# Substitutions in a nanobody directed at a NUDIX family hydrolase

Target, a NUDIX family hydrolase from Lactobacillaceae: MIDPVFGRKDPKLDYHTRIGAYGVIPDHSGARLLILQAPNHALFLPGGGVEEGETPEVTLARELLEEFGATVHVTQKLGKSSEYFYSHHRQTAYYHPATFFVCDQLAFVQDPLETFNTLMLMPIDLAIAELKRPTHRWAVAKWLANQPKR

Starting nanobody (VHH, 124 residues): DVQLVESGGGLVQAGGSLRLSCAASGFSFFLYNMYWGRQAPGKGREWVSGITVDGDLKAYASSVKGRFTISRDNAKNTLYLQMNNLKPEDTALYYCARSSLNVFLISKTDFKHWGQGTQVTVSS

Folding the sequences together gives this model.
Amino acid sequence: MIDPVFGRKDPKLDYHTRIGAYGVIPDHSGARLLILQAPNHALFLPGGGVEEGETPEVTLARELLEEFGATVHVTQKLGKSSEYFYSHHRQTAYYHPATFFVCDQLAFVQDPLETFNTLMLMPIDLAIAELKRPTHRWAVAKWLANQPKR
Amino acid sequence: DVQLVESGGGLVQAGGSLRLSCAASGFSFFLYNMYWGRQAPGKGREWVSGITVDGDLKAYASSVKGRFTISRDNAKNTLYLQMNNLKPEDTALYYCARSSLNVFLISKTDFKHWGQGTQVTVSS
């Protein structure tokens, strides 16, 4: 019932809220997930920051076209989790609550609009081990735990 | 030792076709996702196409999608690229490449093992 929170809020800091929306998006085989590698080599689920006036679903759809040139069908809202962290680069404390969806019907329909990332299909176990954010790792693990046994 | 030897390049008129081959040795070919890349004179390397170990996924750069077809024959340790409707901008040195393993790349990346390349020149 309670949404997981990662990291610890430091009461001495002012936190900037950045709301996110992300997708757990298996390929057709179900054995690999769509993953984005940023230029600094960090790995993320597809998605990004919710912009003014957007629902999380709209955010995910927009980010998939921008980052991957892709469309999906959202099958389920998997849940929410959040993280408190400090960015040394930006010298800013962030509160990053995020909504996670499960998607199917991945299709690449155009070139991505953003070309600075590396795009990959990654085995599920490797994604759980290597995703940068604890919220993203939690989402994949939760999705995997919800899968029918085979 | 890993060897990747490309062949099948040459001079061809625009609109023509070529089939490239990449003979692999020195490793268990069937365990690796394989890729084609190219480098035009004075330009950086460009990812062209990739294929998974069993061929269940094939990916293409948008500049070649619909014109190029990647395939592999694991019994012959050979990777192929069928290139149709060639354009002058396809002129490049074409390389096959092996990546390390479990991840299938669907966009540009650095590879550790490249062949020597085969030259494709498309005249207008």

The site centres on a largely hydrophobic target strand, T118 to P123. In the binder's CDR3, F104 and I106 form backbone hydrogen bonds with target L121 and L119, respectively, while side chains from V103 to S107 lie along the strand. Binder D56, in CDR2, forms a salt bridge with target R32, and framework S62 hydrogen-bonds to target D111.

Numbering is sequential along each chain and follows no antibody scheme. None of these binders has been made or assayed; all structures and outcomes are computed.

## Trial 1: L105F and I106W

For the L105F/I106W variant, the predicted strength of binding shrinks sharply. In the starting design, L105 rests on target M120, and I106 on target F108, L119 and M120. The variant has no reliable pose, perhaps because aromatic rings are too bulky here.

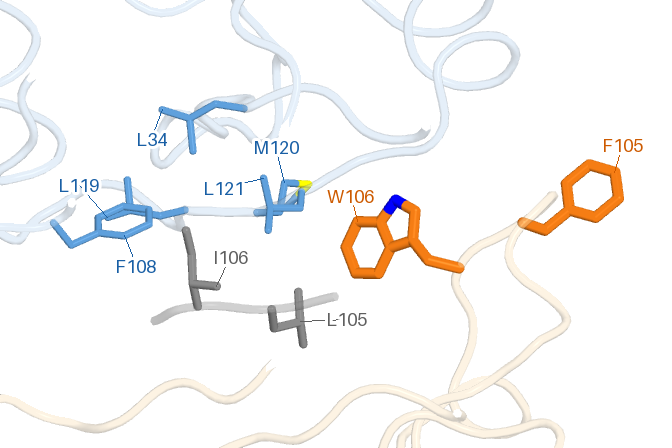
L105F and I106W near target F108, L119 and M120, with old side chains gray, new ones orange and target residues blue. Each close-up shows one of several predicted models, with close polar atoms joined by dashes; only those that persist from model to model count as bonds in the text.

## Trial 2: D56S, N102D, F104K and I106L

These substitutions greatly weaken predicted binding to the target. D56S removes the charge paired with target R32, F104K puts a charge beside hydrophobic target L121, and I106L reshapes a packed side chain. Without a dependable pose, their effects and that of N102D remain unresolved.

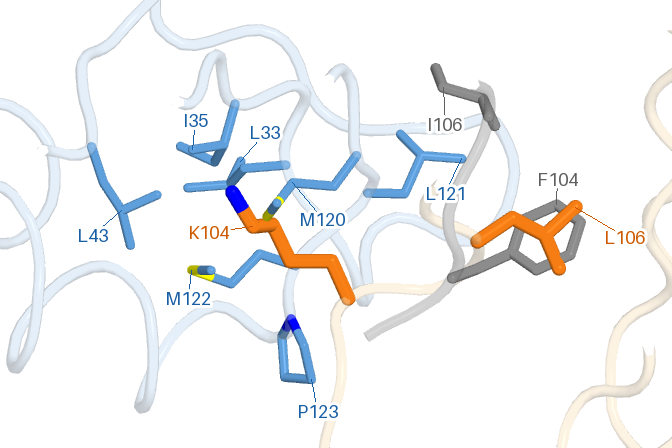
F104K and I106L near target M120, L121 and M122.

## Trial 3: L57F and S107N

For the L57F/S107N variant, the computed affinity improves. Binder L57 only grazes the target, whereas F57 packs against target F108 and L121. N107 keeps the serine's hydrogen bond to the target L119 backbone and adds one to the N117 backbone. The ring plausibly covers more hydrophobic surface and the amide reaches farther, so either could contribute. This variant becomes the incumbent, the best design so far and the basis for subsequent substitutions.

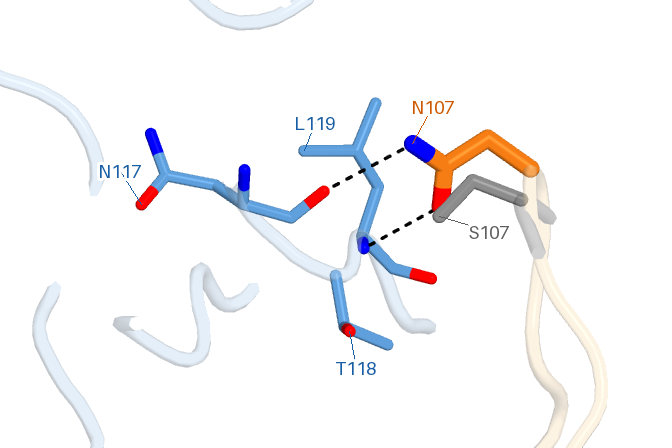
S107N beside target N117, T118 and L119.

## Trial 4: D56T and K112G

D56T with K112G is predicted to be a large setback. The variant cannot be placed confidently. Binder K112, in CDR3, has no stable target contact, so losing the salt bridge from D56 to target R32 may matter in this background, although glycine could also loosen the loop.

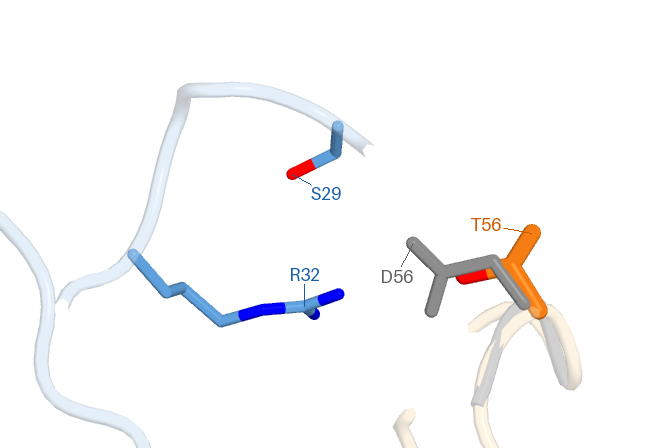
D56T beside target S29 and R32.

## Trial 5: F57M, V103L, L105F and I106M

This set markedly weakens modelled binding. It removes the ring lying against target F108 and L121 and reshapes the CDR3 side chains around target M120, leaving no credible pose. All the replacements are hydrophobic, which suggests that shape matters as well as hydrophobicity.

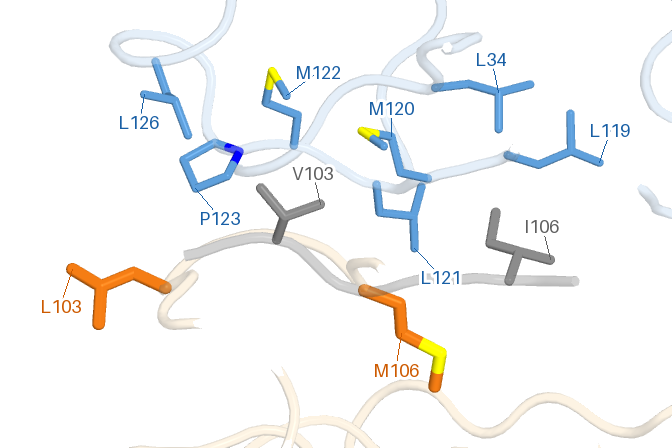
V103L and I106M along target L119 to P123.

## Trial 6: F104E, L105V, N107R and K108G

Predicted binding after these substitutions is much reduced. In the incumbent, these CDR3 residues lie against target L121, M120, L119 and T118, respectively. New charges beside the target leucines are a plausible liability, but no trustworthy pose is available to confirm this.

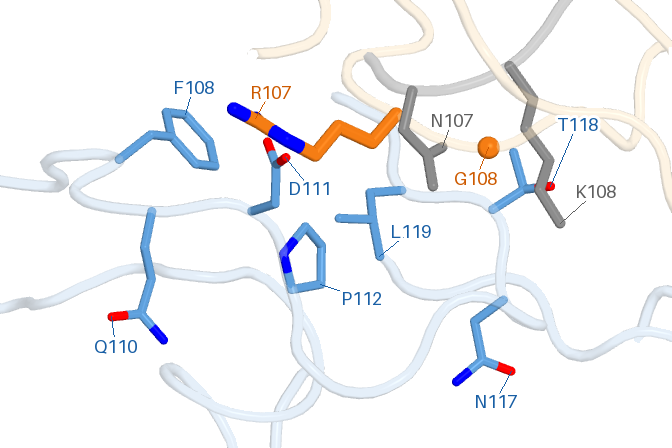
N107R and K108G near target D111, N117, T118 and L119.

## Trial 7: D56S, N102D, F104K and I106L

For this variant, which applies the trial 2 substitutions to the present incumbent, the expected strength of binding shrinks steeply. The pose is again uncertain. Binder F57 and N107 apparently cannot offset changes facing target R32 and the strand.

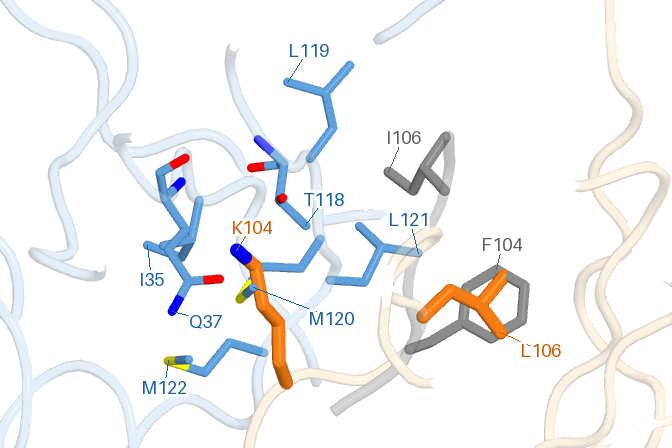
F104K and I106L along target T118 to M122.

## Trial 8: L101T and N102S

L101T with N102S greatly strengthens predicted binding to the target. Binder position 101 has no stable target contact before or after. N102 brushes target P123, while S102 also skims L121 and L126. In CDR2, T52 gains packing against target R32. These modest changes do not explain so large a gain, though smaller side chains may let CDR3 settle better. Both substitutions enter the incumbent.

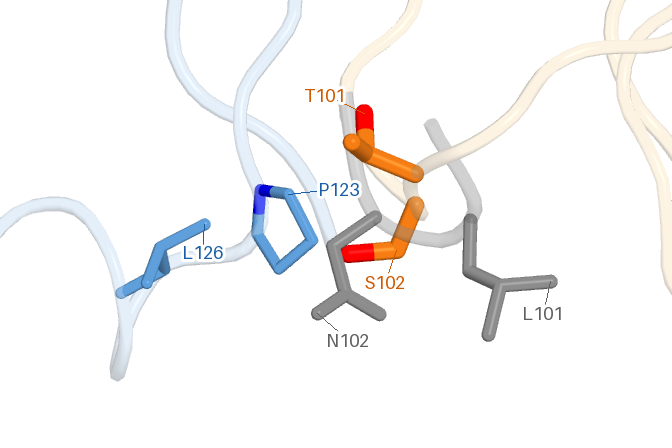
L101T and N102S near target P123 and L126.

## Trial 9: T52S, D56N, S102Q and I106V

For this variant, the computed affinity declines severely, and no reliable pose emerges. T52S trims a side chain resting on target R32, and I106V trims one lying against target F108 and L119 to L121. Binder D56 and S102 make only light contact, so lost packing is a reasonable but unproven explanation.

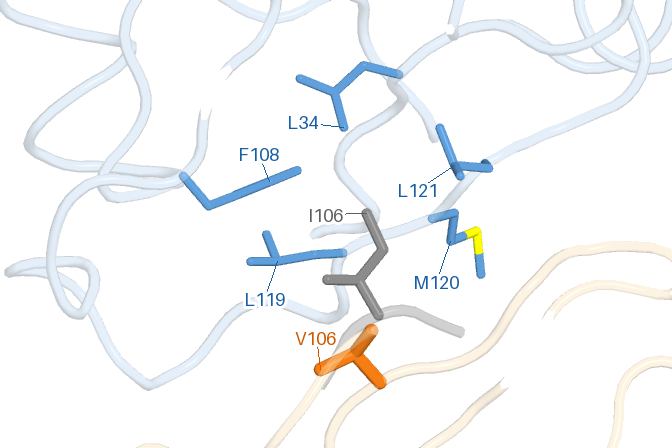
I106V near target F108, L119, M120 and L121.

## Trial 10: F104L and L105I

F104L with L105I is predicted to be a setback. L104 retains the backbone hydrogen bond and packing with target L121, but position 105 shifts from target M120 to T118. Binder I106 loses its packing against target M120 and L121, and binder K108 trades a hydrogen bond with target T118 for one with the target F116 backbone. Even conservative substitutions thus appear to disturb their neighbours' fit.

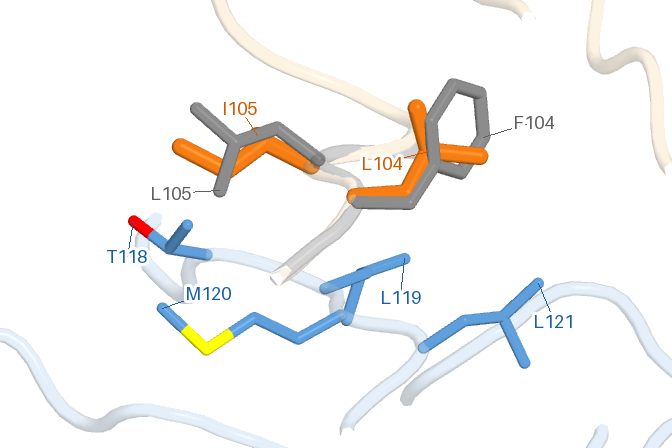
F104L and L105I along target T118 to L121.

## Trial 11: D56S, S102I, F104W and L105T

This combination strongly weakens modelled binding and gives no dependable pose. Binder D56 and S102 are peripheral, whereas F104W enlarges the ring against target L121 and L105T offers target M120 a shorter, more polar partner. A poorer fit to the strand may be responsible.

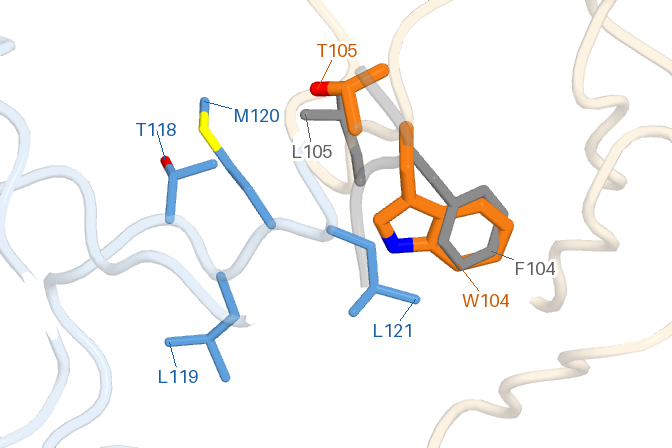
F104W and L105T along target T118 to L121.

## Trial 12: V53S, D56T, K108G and T109I

Predicted binding after these substitutions is improved, and all four enter the incumbent. Binder positions 53 and 56 remain in glancing contact with target R32, position 109 still has no stable contact, and K108G gives up a hydrogen bond to target T118. The contacts do not explain the gain. D56T may be tolerated here, despite trial 4, because D56 no longer forms its salt bridge in the parent design.

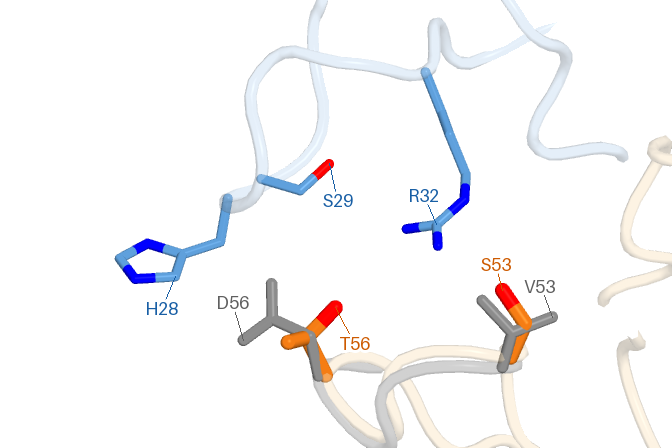
V53S and D56T near target H28, S29 and R32.

## Trial 13: F57Y and F104K

For the F57Y/F104K variant, the predicted strength of binding shrinks drastically. Both binder phenylalanines lie against target L121, and F57 also meets target F108. The variant cannot be placed reliably; a hydroxyl and a charge probably suit this nonpolar patch poorly.

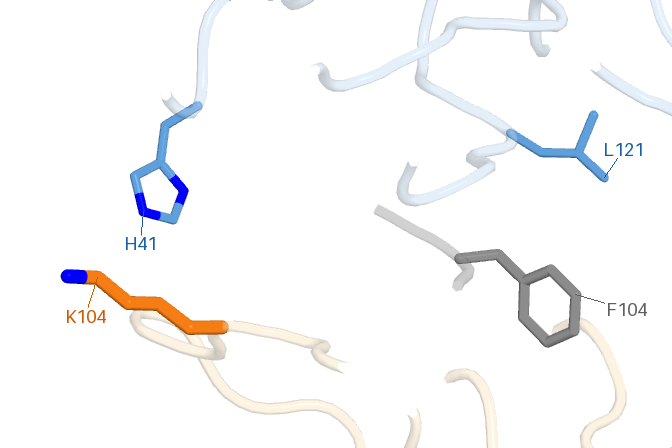
F104K near target H41 and L121.

## Trial 14: S53M and I106Y

S53M with I106Y greatly weakens computed binding to the target. Binder S53 only brushes target R32, while I106 fits against target L119, M120 and L121. No credible pose results, consistent with a ring crowding position 106, although methionine may contribute.

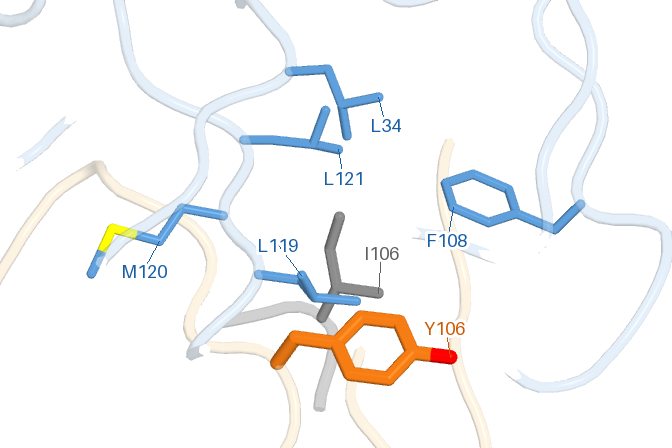
I106Y near target L34, F108 and L119 to L121.

## Trial 15: T52R and K58T

For the T52R/K58T variant, the expected affinity declines sharply, and the pose is uncertain. Binder K58 has no stable target contact, but T52 rests on target R32. An arginine there could both crowd and repel that residue.

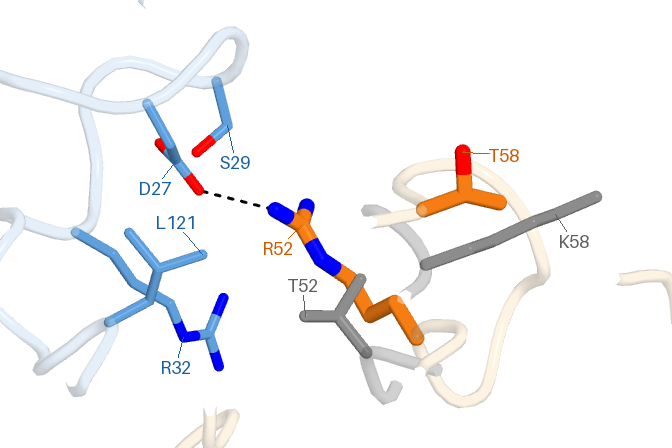
T52R and K58T near target D27, S29 and R32.

## Trial 16: D54Y and F104I

D54Y with F104I is predicted to be a major setback. In the incumbent, CDR2 residue D54 forms a salt bridge with target R32, which tyrosine cannot replace. F104I removes the ring against target L121. Either loss could explain the lack of a reliable pose.

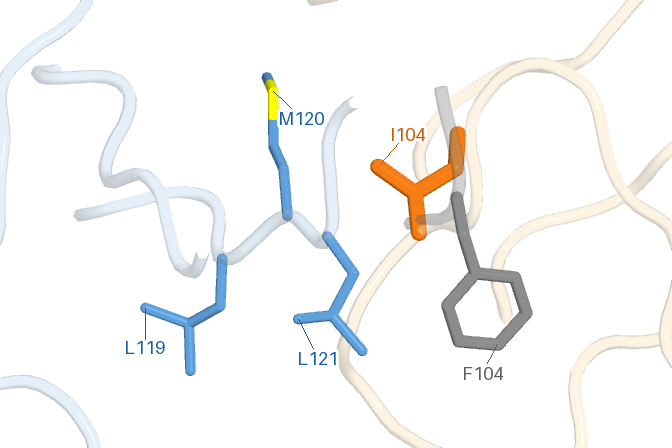
F104I beside target L119, M120 and L121.

## Final design and target preferences

The best design is the incumbent from trial 12: DVQLVESGGGLVQAGGSLRLSCAASGFSFFLYNMYWGRQAPGKGREWVSGITSDGTFKAYASSVKGRFTISRDNAKNTLYLQMNNLKPEDTALYYCARSSTSVFLINGIDFKHWGQGTQVTVSS

It carries V53S, D56T, L57F, L101T, N102S, S107N, K108G and T109I. Its interface is modelled confidently, and it is predicted to bind far better than the starting design.

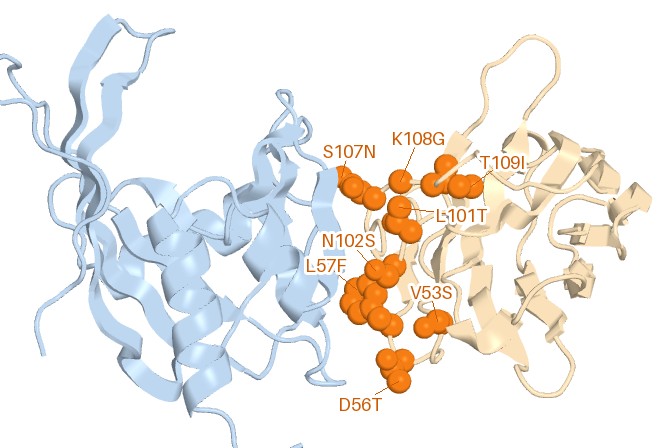
The final complex, with the target pale blue, the binder pale orange and side chains that differ from the start as orange spheres.

The predictions favor a CDR3 that pairs its backbone with target L119 and L121 and covers the strand with closely fitting hydrophobic side chains: valine at 103, phenylalanine at 104, leucine at 105 and isoleucine at 106. Every variant altering this stretch fares worse, although no substitution is tested alone. On its flanks, they favor small polar residues at 101 and 102, as a pair, and an amide at 107 that reaches the target backbone.

Outside CDR3, the favored binder places F57 against target F108 and L121, meets target R32 with compact T52 and acidic D54, and pairs framework K65 with target D111. The predictions argue against charges on the hydrophobic strand, larger or differently branched side chains at binder positions 104 to 106, and positive charge facing target R32.